The target is the single-stranded DNA-binding protein of Borrelia, a member of a family that coats and protects exposed DNA strands. The binding site lies mainly on its β-strands and adjoining loops, where hydrophobic side chains are interspersed with polar and charged ones.

Target sequence: MIFKEWKSDVGFMMMGVLMSDINNITLSGRLVRDSLLFYSSTNLAILNFSIANNIKVKRKGEWRDNAQFFNCVLFGKLAETLIHFLSKGKQVVVHGSMRHEYYKDKHSGVDKIKSIIFVDQLRLFDSDSKHYNPKVDIPIPVPACEFNEDIPF

The starting design is a helical minibinder of 80 residues: DSEEERRARAEYAQILIIYALQDNGVEVTQEIAELAESAAILIVENGRQDYYSEIMTLIAGGYPDEGMEFMREVIAELGQ

A model of the two together, with the target as the first chain:
């Protein structure tokens, strides 16, 4: 099947006119440390947190853990709420886009890469309460953070 | 590029500097976050990616205090 010939419905054609590739990532994981909240000079709240994504892989007939670590950033009023819930060990699902940054290591001359997930949606897993009375309020989606980063003018 | 694009790049650089500091044992305070912001803005405004590279090299190489001091030097050099 030729991609271009079978993907030319109206919705897909409008995506092609927008000229951007897709950069979407969804991961679940646990915080590796307490999250960090700080503010920009324009009073924009910024929440840094890192998650461990651990999957099981089968090697030589045995299941083994395969952990990967992801740095995340989240902006705005949701960050101010989430700081109270995002402590070490908390389970989350994040959705956003991933970006790489490169710098040259002055000692080795080798280019290094750093990656960050810019989170636009986050869901908390259920609390460990067995009484179905979670105290964690999962923020309903942050439409203002949907890809255009709109803030009230 | 637009002012918005430069600001986004500066925010990105600040966030990466903060992660590098955390990974190298610094308890990042609001003061340190502001230091990183100021340096990142000036670096982007002046096109000094070599300064960004030096900051990251120092911090990720295990010299976070020297990295922070270099950020202060950048601000003194490029700021008014």
């Amino acid at each position: 099947m030729i991609f271009k010939e079978w993907k030319s419905d109206v919705g897909f054609m409008m995506m092609g006119v927008l000229m951007s590739d897709i950069n979407n990532i969804t991961l679940s994981g646990r915080l590796v440390r307490d999250s960090l909240l700080f503010y920009s000079s324009t009073n924009l709240a910024i929440l840094n947190f890192s998650i461990a994504n651990n999957i099981k892989v089968k090697r030589k007939g045995e299941w083994r853990d395969n952990a990967q670590f992801f740095n995340c950033v989240l902006f705005g009023k949701l960050a101010e709420t989430l700081i109270h819930f995002l402590s070490k060990g908390k389970q989350v699902v994040v959705h956003g886009s991933m970006r790489h940054e490169y710098y040259k290591d002055k000692h080795s001359g080798v280019d290094k890469i750093k990656s960050i997930i810019f989170v636009d949606q986050l869901r908390l897993f259920d609390s460990d309460s067995k009484h179905y009375n979670p105290k964690v309020d999962i923020p309903i989606p942050v439409p203002a953070c949907e890809f255009n980063e709109d803030i009230p003018f | 590029d637009s002012e918005e694009e430069r600001r986004a790049r500066a925010e990105y650089a600040q966030i990466l500097i903060i992660y590098a500091l955390q990974d190298n044992g610094v308890e990042v305070t609001q003061e340190i976050a502001e230091l990183a912001e100021s340096a990142a803005i000036l670096i982007v405004e002046n096109g000094r990616q070599d300064y960004y590279s030096e900051i990251m090299t120092l911090i990720a190489g295990g010299y976070p205090d020297e990295g922070m001091e270099f950020m202060r030097e950048v601000i003194a050099e490029l700021g008014q």

No experiment stands behind these structures or binding outcomes; all are computed predictions.

In the starting model, binder helix 1 lies across the strands, helix 2 meets target residues F38 to S41, and helix 3 reaches the region around target Y103 and K106. Each mutant carries one substitution and is compared with the incumbent, the best design so far, from which it is made.

## Mutant 1: T57E

Binder T57, in helix 3, hydrogen-bonds to the backbone of target K104 and K106 and rests against D105 and K106. With T57E, the binder is likely on par with the incumbent, which is retained. The glutamate gives up those bonds and sits near the like charge of target D105, so the threonine's contacts appear dispensable.

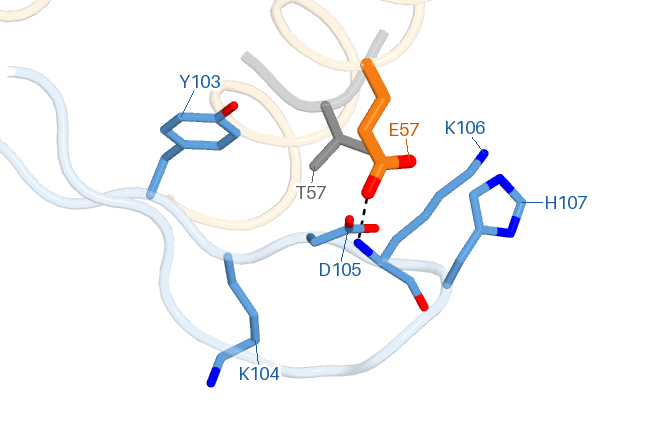
T57E beside target Y103 to H107, with the old side chain gray, the new one orange and target residues blue. Only one of the repeated predictions is pictured each time, with dashes for its possible hydrogen bonds; a bond that most other predictions lack is treated as absent in the text.

## Mutant 2: Q22T

Binder Q22, in helix 1, only grazes target R33, L36 and N48. With Q22T installed, the design is predicted to be a far inferior binder and is set aside. No reliable bound arrangement emerges. Such light contacts do not explain the loss, although a β-branched threonine may unsettle the helix.

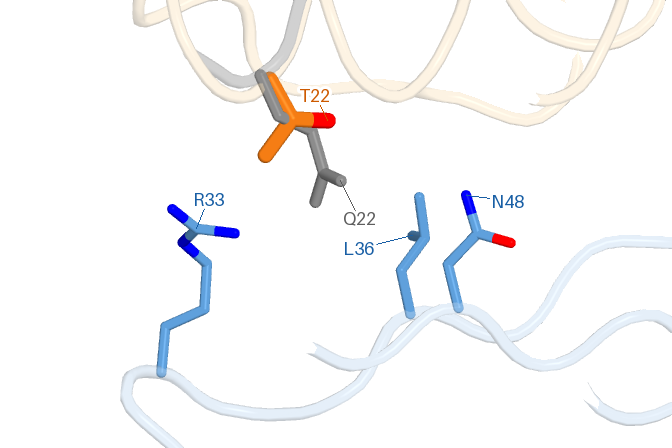
Q22T laid onto the earlier design's pose, near target R33, L36 and N48.

## Mutant 3: Y19F

Binder Y19, in helix 1, lies against target N48, N71 and I116 and hydrogen-bonds to the backbone of F49 and C72. Y19F makes predicted binding much stronger, and this mutant becomes the incumbent.

The phenylalanine packs against all five residues, while binder Q22 gains contact with target R33. Removing the hydroxyl may let the ring seat better. A buried polar group must shed its water, and its hydrogen bonds do not always repay that cost.

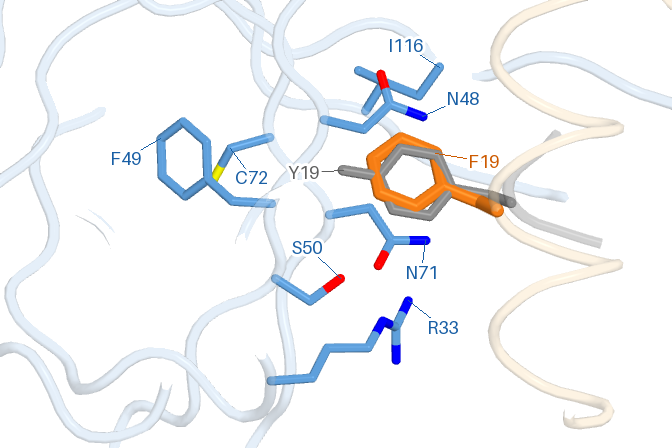
Y19F among target N48, F49, N71, C72 and I116.

## Mutant 4: I18S

Binder I18, in helix 1, leans on target F38. I18S likely yields a poorer binder than the incumbent and is dropped. Serine only brushes target F38 and N48, binder Q22 loses contact with target L36, and binder S53 loses its bond to target K104. A small polar group probably covers the aromatic ring too poorly.

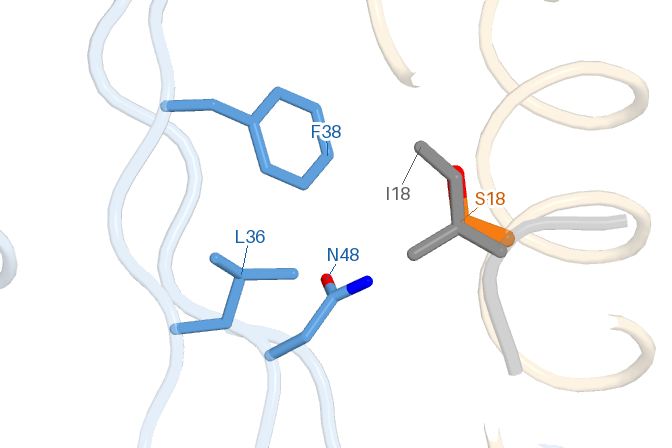
I18S near target L36, F38 and N48.

## Mutant 5: E37S

Binder E37, in helix 2, contacts target S40 and S41, hydrogen-bonding to both the side chain and backbone of the latter. With E37S installed, the binder is expected to be about equivalent, and the incumbent stays.

Serine scarcely reaches either residue. Contacts shift elsewhere: a bond to the backbone of target Y39, for example, passes from binder Q30 to Q14. Such adjustments may offset the loss.

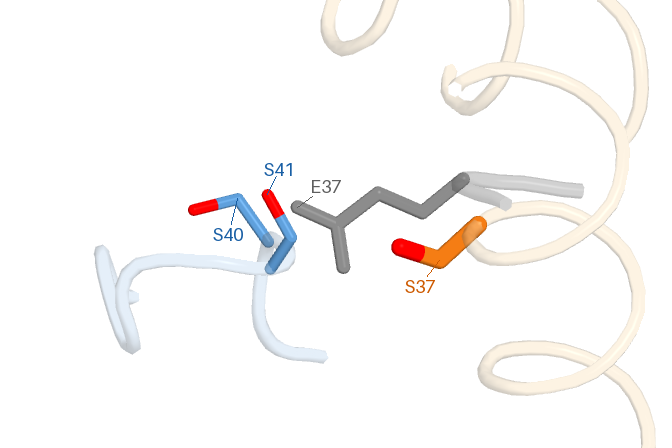
E37S beside target S40 and S41.

## Mutant 6: S53W

Binder S53, in helix 3, forms a hydrogen bond with the backbone of target K104. S53W makes computed binding far weaker and is discarded. The mutant cannot be placed on the target with confidence; plausibly, the bulky indole does not fit so close to the target's main chain.

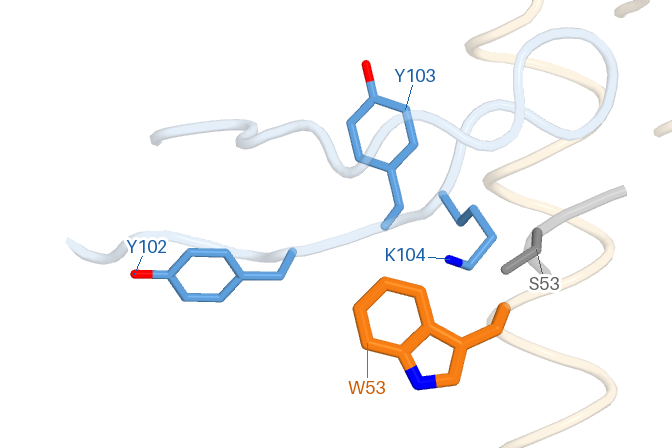
S53W near target Y102, Y103 and K104.

## Mutant 7: E11L

Binder E11, in helix 1, makes only glancing contact with target L44. E11L likely gives a better binder than the incumbent and is carried forward with Y19F. Leucine settles against target F75, apparently extending the hydrophobic patch used by binder I15, to which a carboxylate is poorly suited.

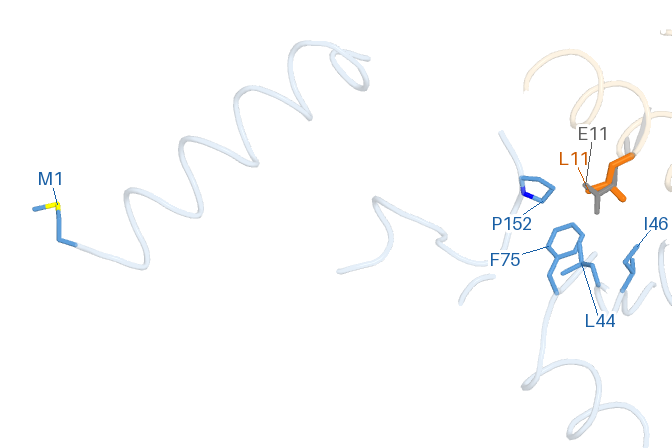
E11L near target L44, I46 and F75.

## Mutant 8: E4I

Binder E4, near the start of helix 1, has no consistent target contact in this comparison. With E4I installed, the model predicts a roughly equivalent binder, so the incumbent stands. Isoleucine finds no steady partner either, suggesting that hydrophobicity adds little without a surface to cover.

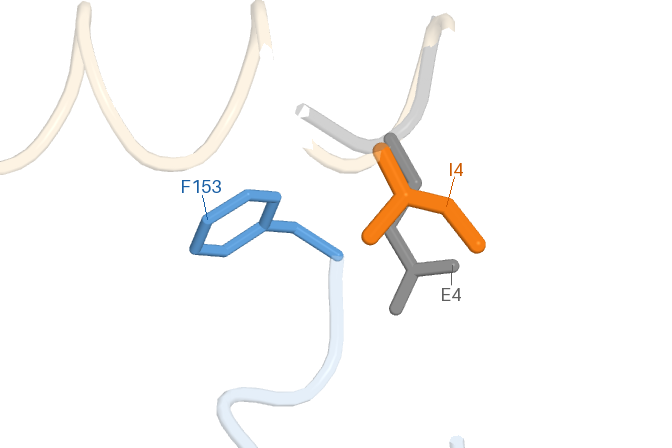
E4I shown with target F153.

## Mutant 9: L11W

Binder L11 rests on target F75. L11W makes predicted binding weaker, and leucine is kept. Tryptophan contacts target S40, L44 and P152 instead of F75. Since glutamate also misses F75, the position seems to reward a fit to that ring more than sheer hydrophobic area.

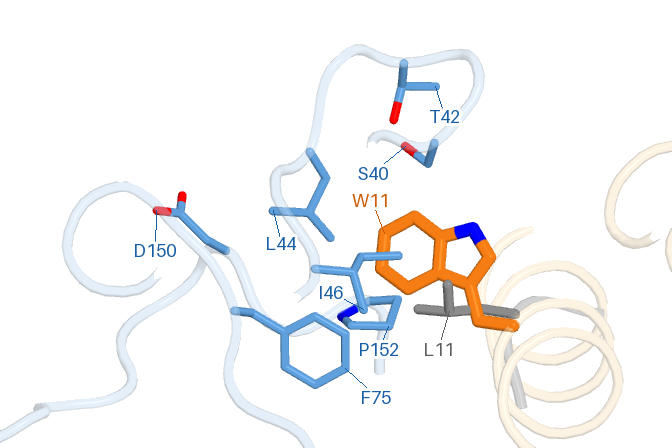
L11W among target S40, L44, F75 and P152.

## Mutant 10: S53Q

Glutamine replaces binder S53, the serine bonded to the backbone of target K104. The result is likely a poorer binder than the incumbent and is not retained. Glutamine only skims K104, and binder Y52 loses contact with target Y103. Although its amide can form hydrogen bonds, the side chain may be too long to make this one.

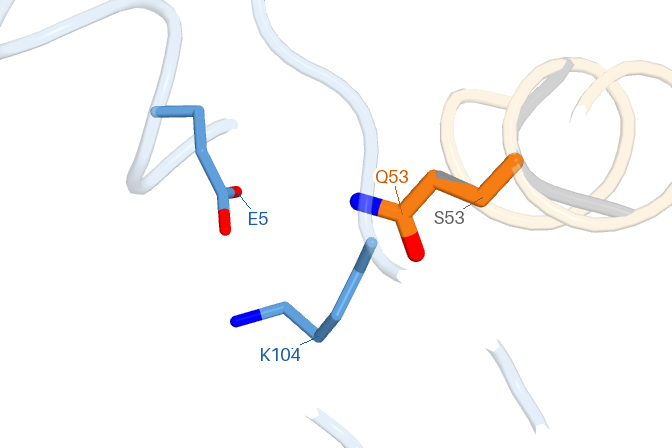
S53Q near target E5 and K104, with the old binder laid onto the new pose.

## Mutant 11: Y12R

Binder Y12, in helix 1, hydrogen-bonds to target R99 and packs against R99, E101 and F118. With Y12R installed, the design is predicted to be a superior binder and becomes the incumbent.

Arginine keeps those packing partners and adds a salt bridge to target E101, while binder Q30 gains packing against target Y39. The new charge pair probably outweighs both the lost hydrogen bond and the nearby positive charge of target R99.

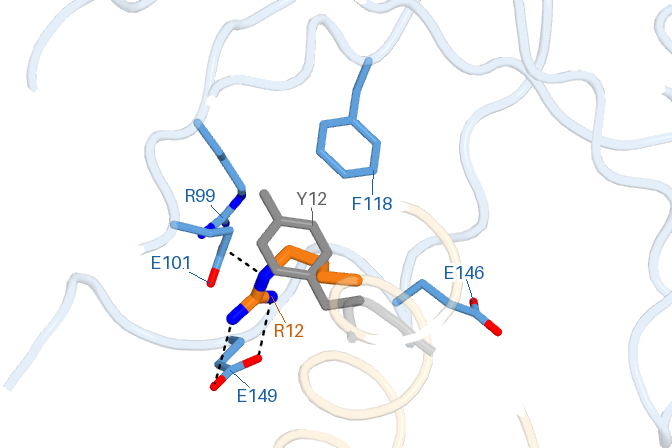
Y12R beside target R99, E101 and F118.

## Mutant 12: F19P

In the incumbent, binder F19 sits against target N48, F49 and N71. F19P makes modelled binding far weaker and is rejected. Proline retains only N71, and despite some new contacts elsewhere, binder I15 loses target I46 and F75, and binder R12 no longer packs against target E101. Proline lacks the backbone NH that a helix uses, so distortion may compound the loss of the aromatic ring.

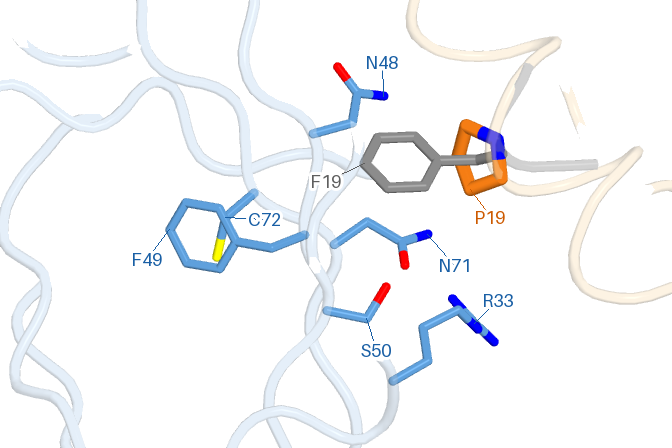
F19P near target N48, F49 and N71.

## Mutant 13: F19R

Arginine replaces the same binder ring, which touches target N48, F49 and N71. F19R likely produces a far poorer binder than the incumbent, so phenylalanine stays. No dependable complex is obtained. Burying a positive charge here, in the vicinity of target R33, is presumably costly.

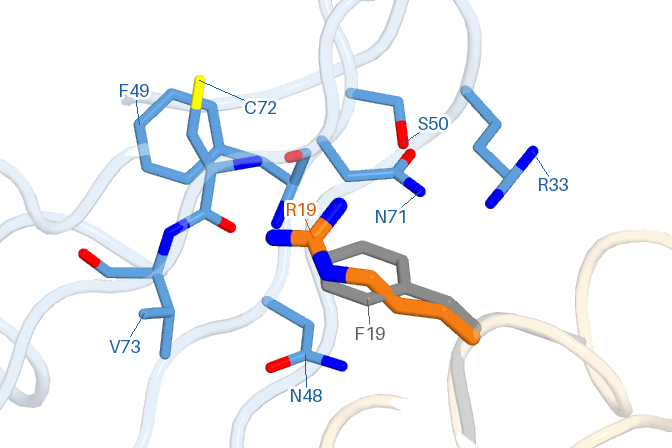
F19R laid onto the earlier design's pose, near target R33, N48, F49 and N71.

## Mutant 14: S53N

Binder S53, with its hydrogen bond to the backbone of target K104, becomes asparagine. With S53N installed, the binder is expected to be about equivalent, and serine is retained.

Asparagine preserves the bond and packs against target K104 and K106, though binder M56 loses target K114. Taken with glutamine and tryptophan, this suggests that the position needs a short polar side chain.

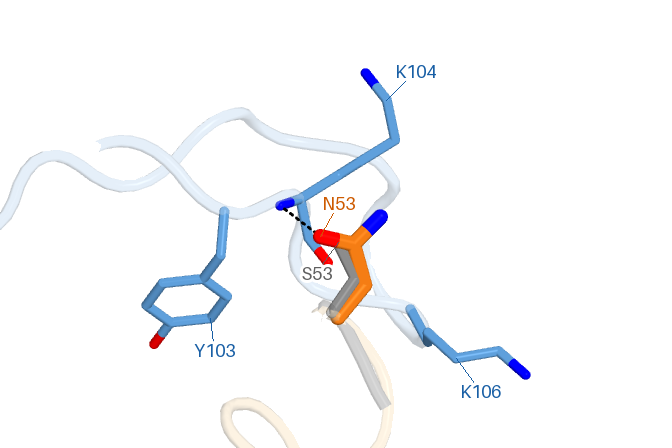
S53N beside target Y103, K104 and K106.

## Mutant 15: I18V

Binder I18, which covers target F38, is shortened by one carbon. I18V leaves predicted binding essentially unchanged, and the incumbent remains. Valine still reaches F38, and the backbone of binder I15 gains a hydrogen bond to target N48. The contrast with serine suggests that nonpolar contact matters more than exact length.

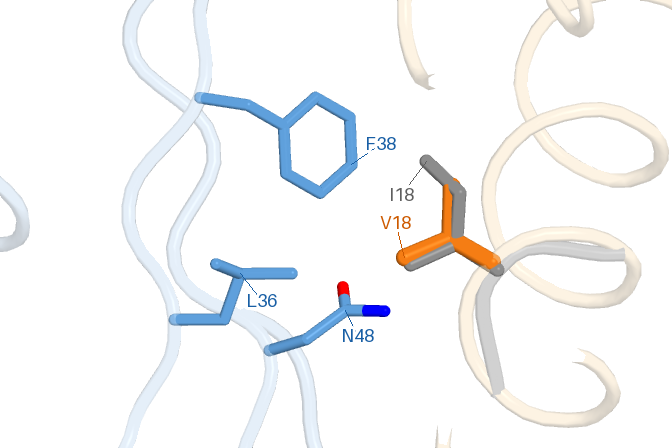
I18V near target L36, F38 and N48.

## Mutant 16: Q49D

Binder Q49, in helix 3, lightly touches target Y102. The Q49D mutant is likely on par with the incumbent and is not adopted. Aspartate makes no lasting target contact, consistent with a position at the margin of the interface.

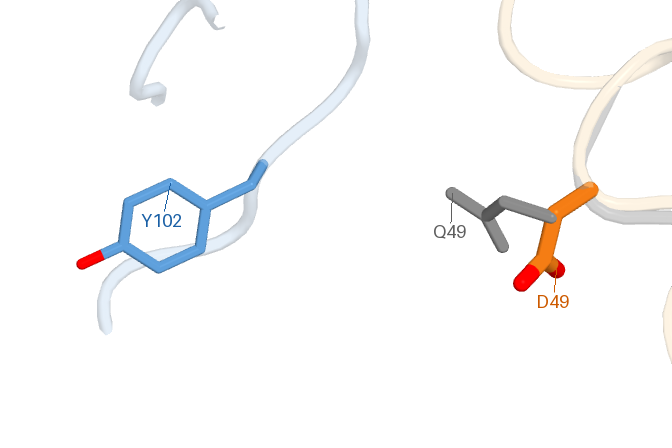
Q49D shown with target Y102.

## Mutant 17: E5D

Binder E5, early in helix 1, just reaches target E149. With E5D installed, the design is computed to be a comparable binder, leaving the incumbent in place. The shorter acid keeps the charge and has no steady partner, so the original contact probably contributes little.

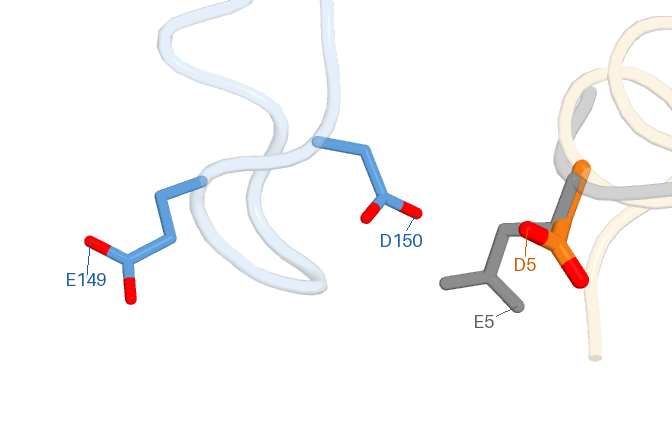
E5D near target E149 and D150.

## Mutant 18: F19V

Valine takes the place of binder F19, the ring set against target N48, F49 and N71. F19V makes predicted binding much weaker and is not kept. Valine reaches only N71; binder I15 loses target I46 and F75, and binder Q22 loses target L36. Hydrophobicity alone seems insufficient here, and the ring may also help to position its neighbours.

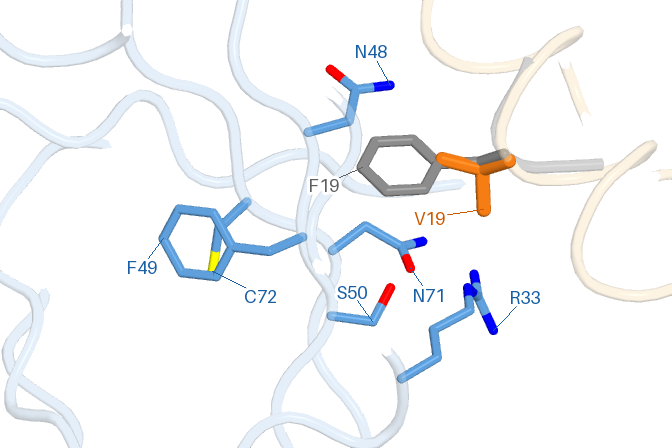
F19V among target N48, F49 and N71.

## Mutant 19: L16I

Binder L16, in helix 1, contacts target E101, K114 and I116. With L16I, the binder is likely on par with the incumbent, which keeps its leucine. Isoleucine meets the same residues, suggesting that this surface accepts either branching pattern.

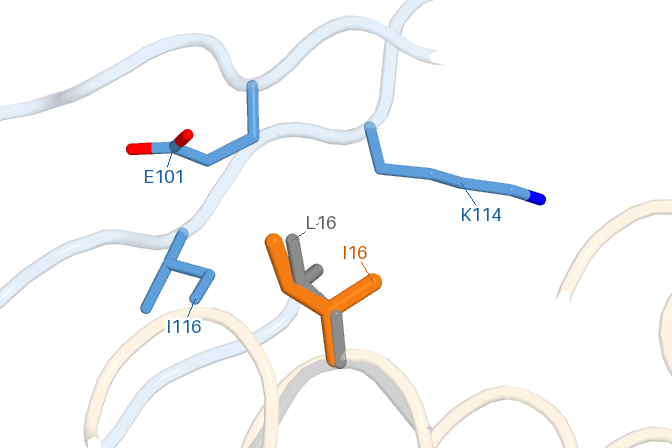
L16I beside target E101, K114 and I116.

## What the target wants

The best design of the series is mutant 11, which combines E11L, Y12R and Y19F. It is predicted to bind far better than the start, with a confidently modelled interface.

Final sequence: DSEEERRARALRAQILIIFALQDNGVEVTQEIAELAESAAILIVENGRQDYYSEIMTLIAGGYPDEGMEFMREVIAELGQ

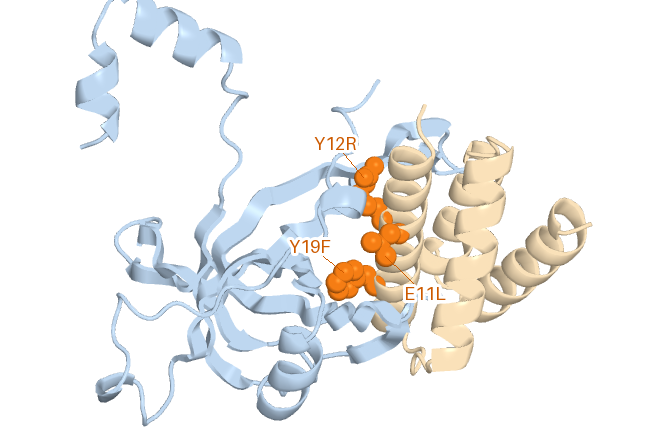
The whole final complex, with the target pale blue, the binder pale orange and the side chains from E11L, Y12R and Y19F as orange spheres.

The predictions favor an interface carried by binder helix 1. Position 19 prefers phenylalanine against target N48, F49 and N71, with tyrosine, valine, proline and arginine all far behind. Position 11 prefers leucine against target F75, and position 12 an arginine paired with target E101. Position 18 accepts isoleucine or valine over target F38, and position 16 leucine or isoleucine. Binder I15 also lies on the hydrophobic patch and binder D23 pairs with target R33, but neither is varied here.

Beyond these positions, the predictions favor keeping binder Q22 and placing serine or asparagine at position 53, where it can bond to the backbone of target K104. Binder positions 4, 5, 37, 49 and 57 each tolerate the one substitution tried. The changes predicted to be worth avoiding are the tested departures from phenylalanine at 19, tryptophan or glutamate at 11, serine at 18, threonine at 22, and a long or bulky side chain at 53.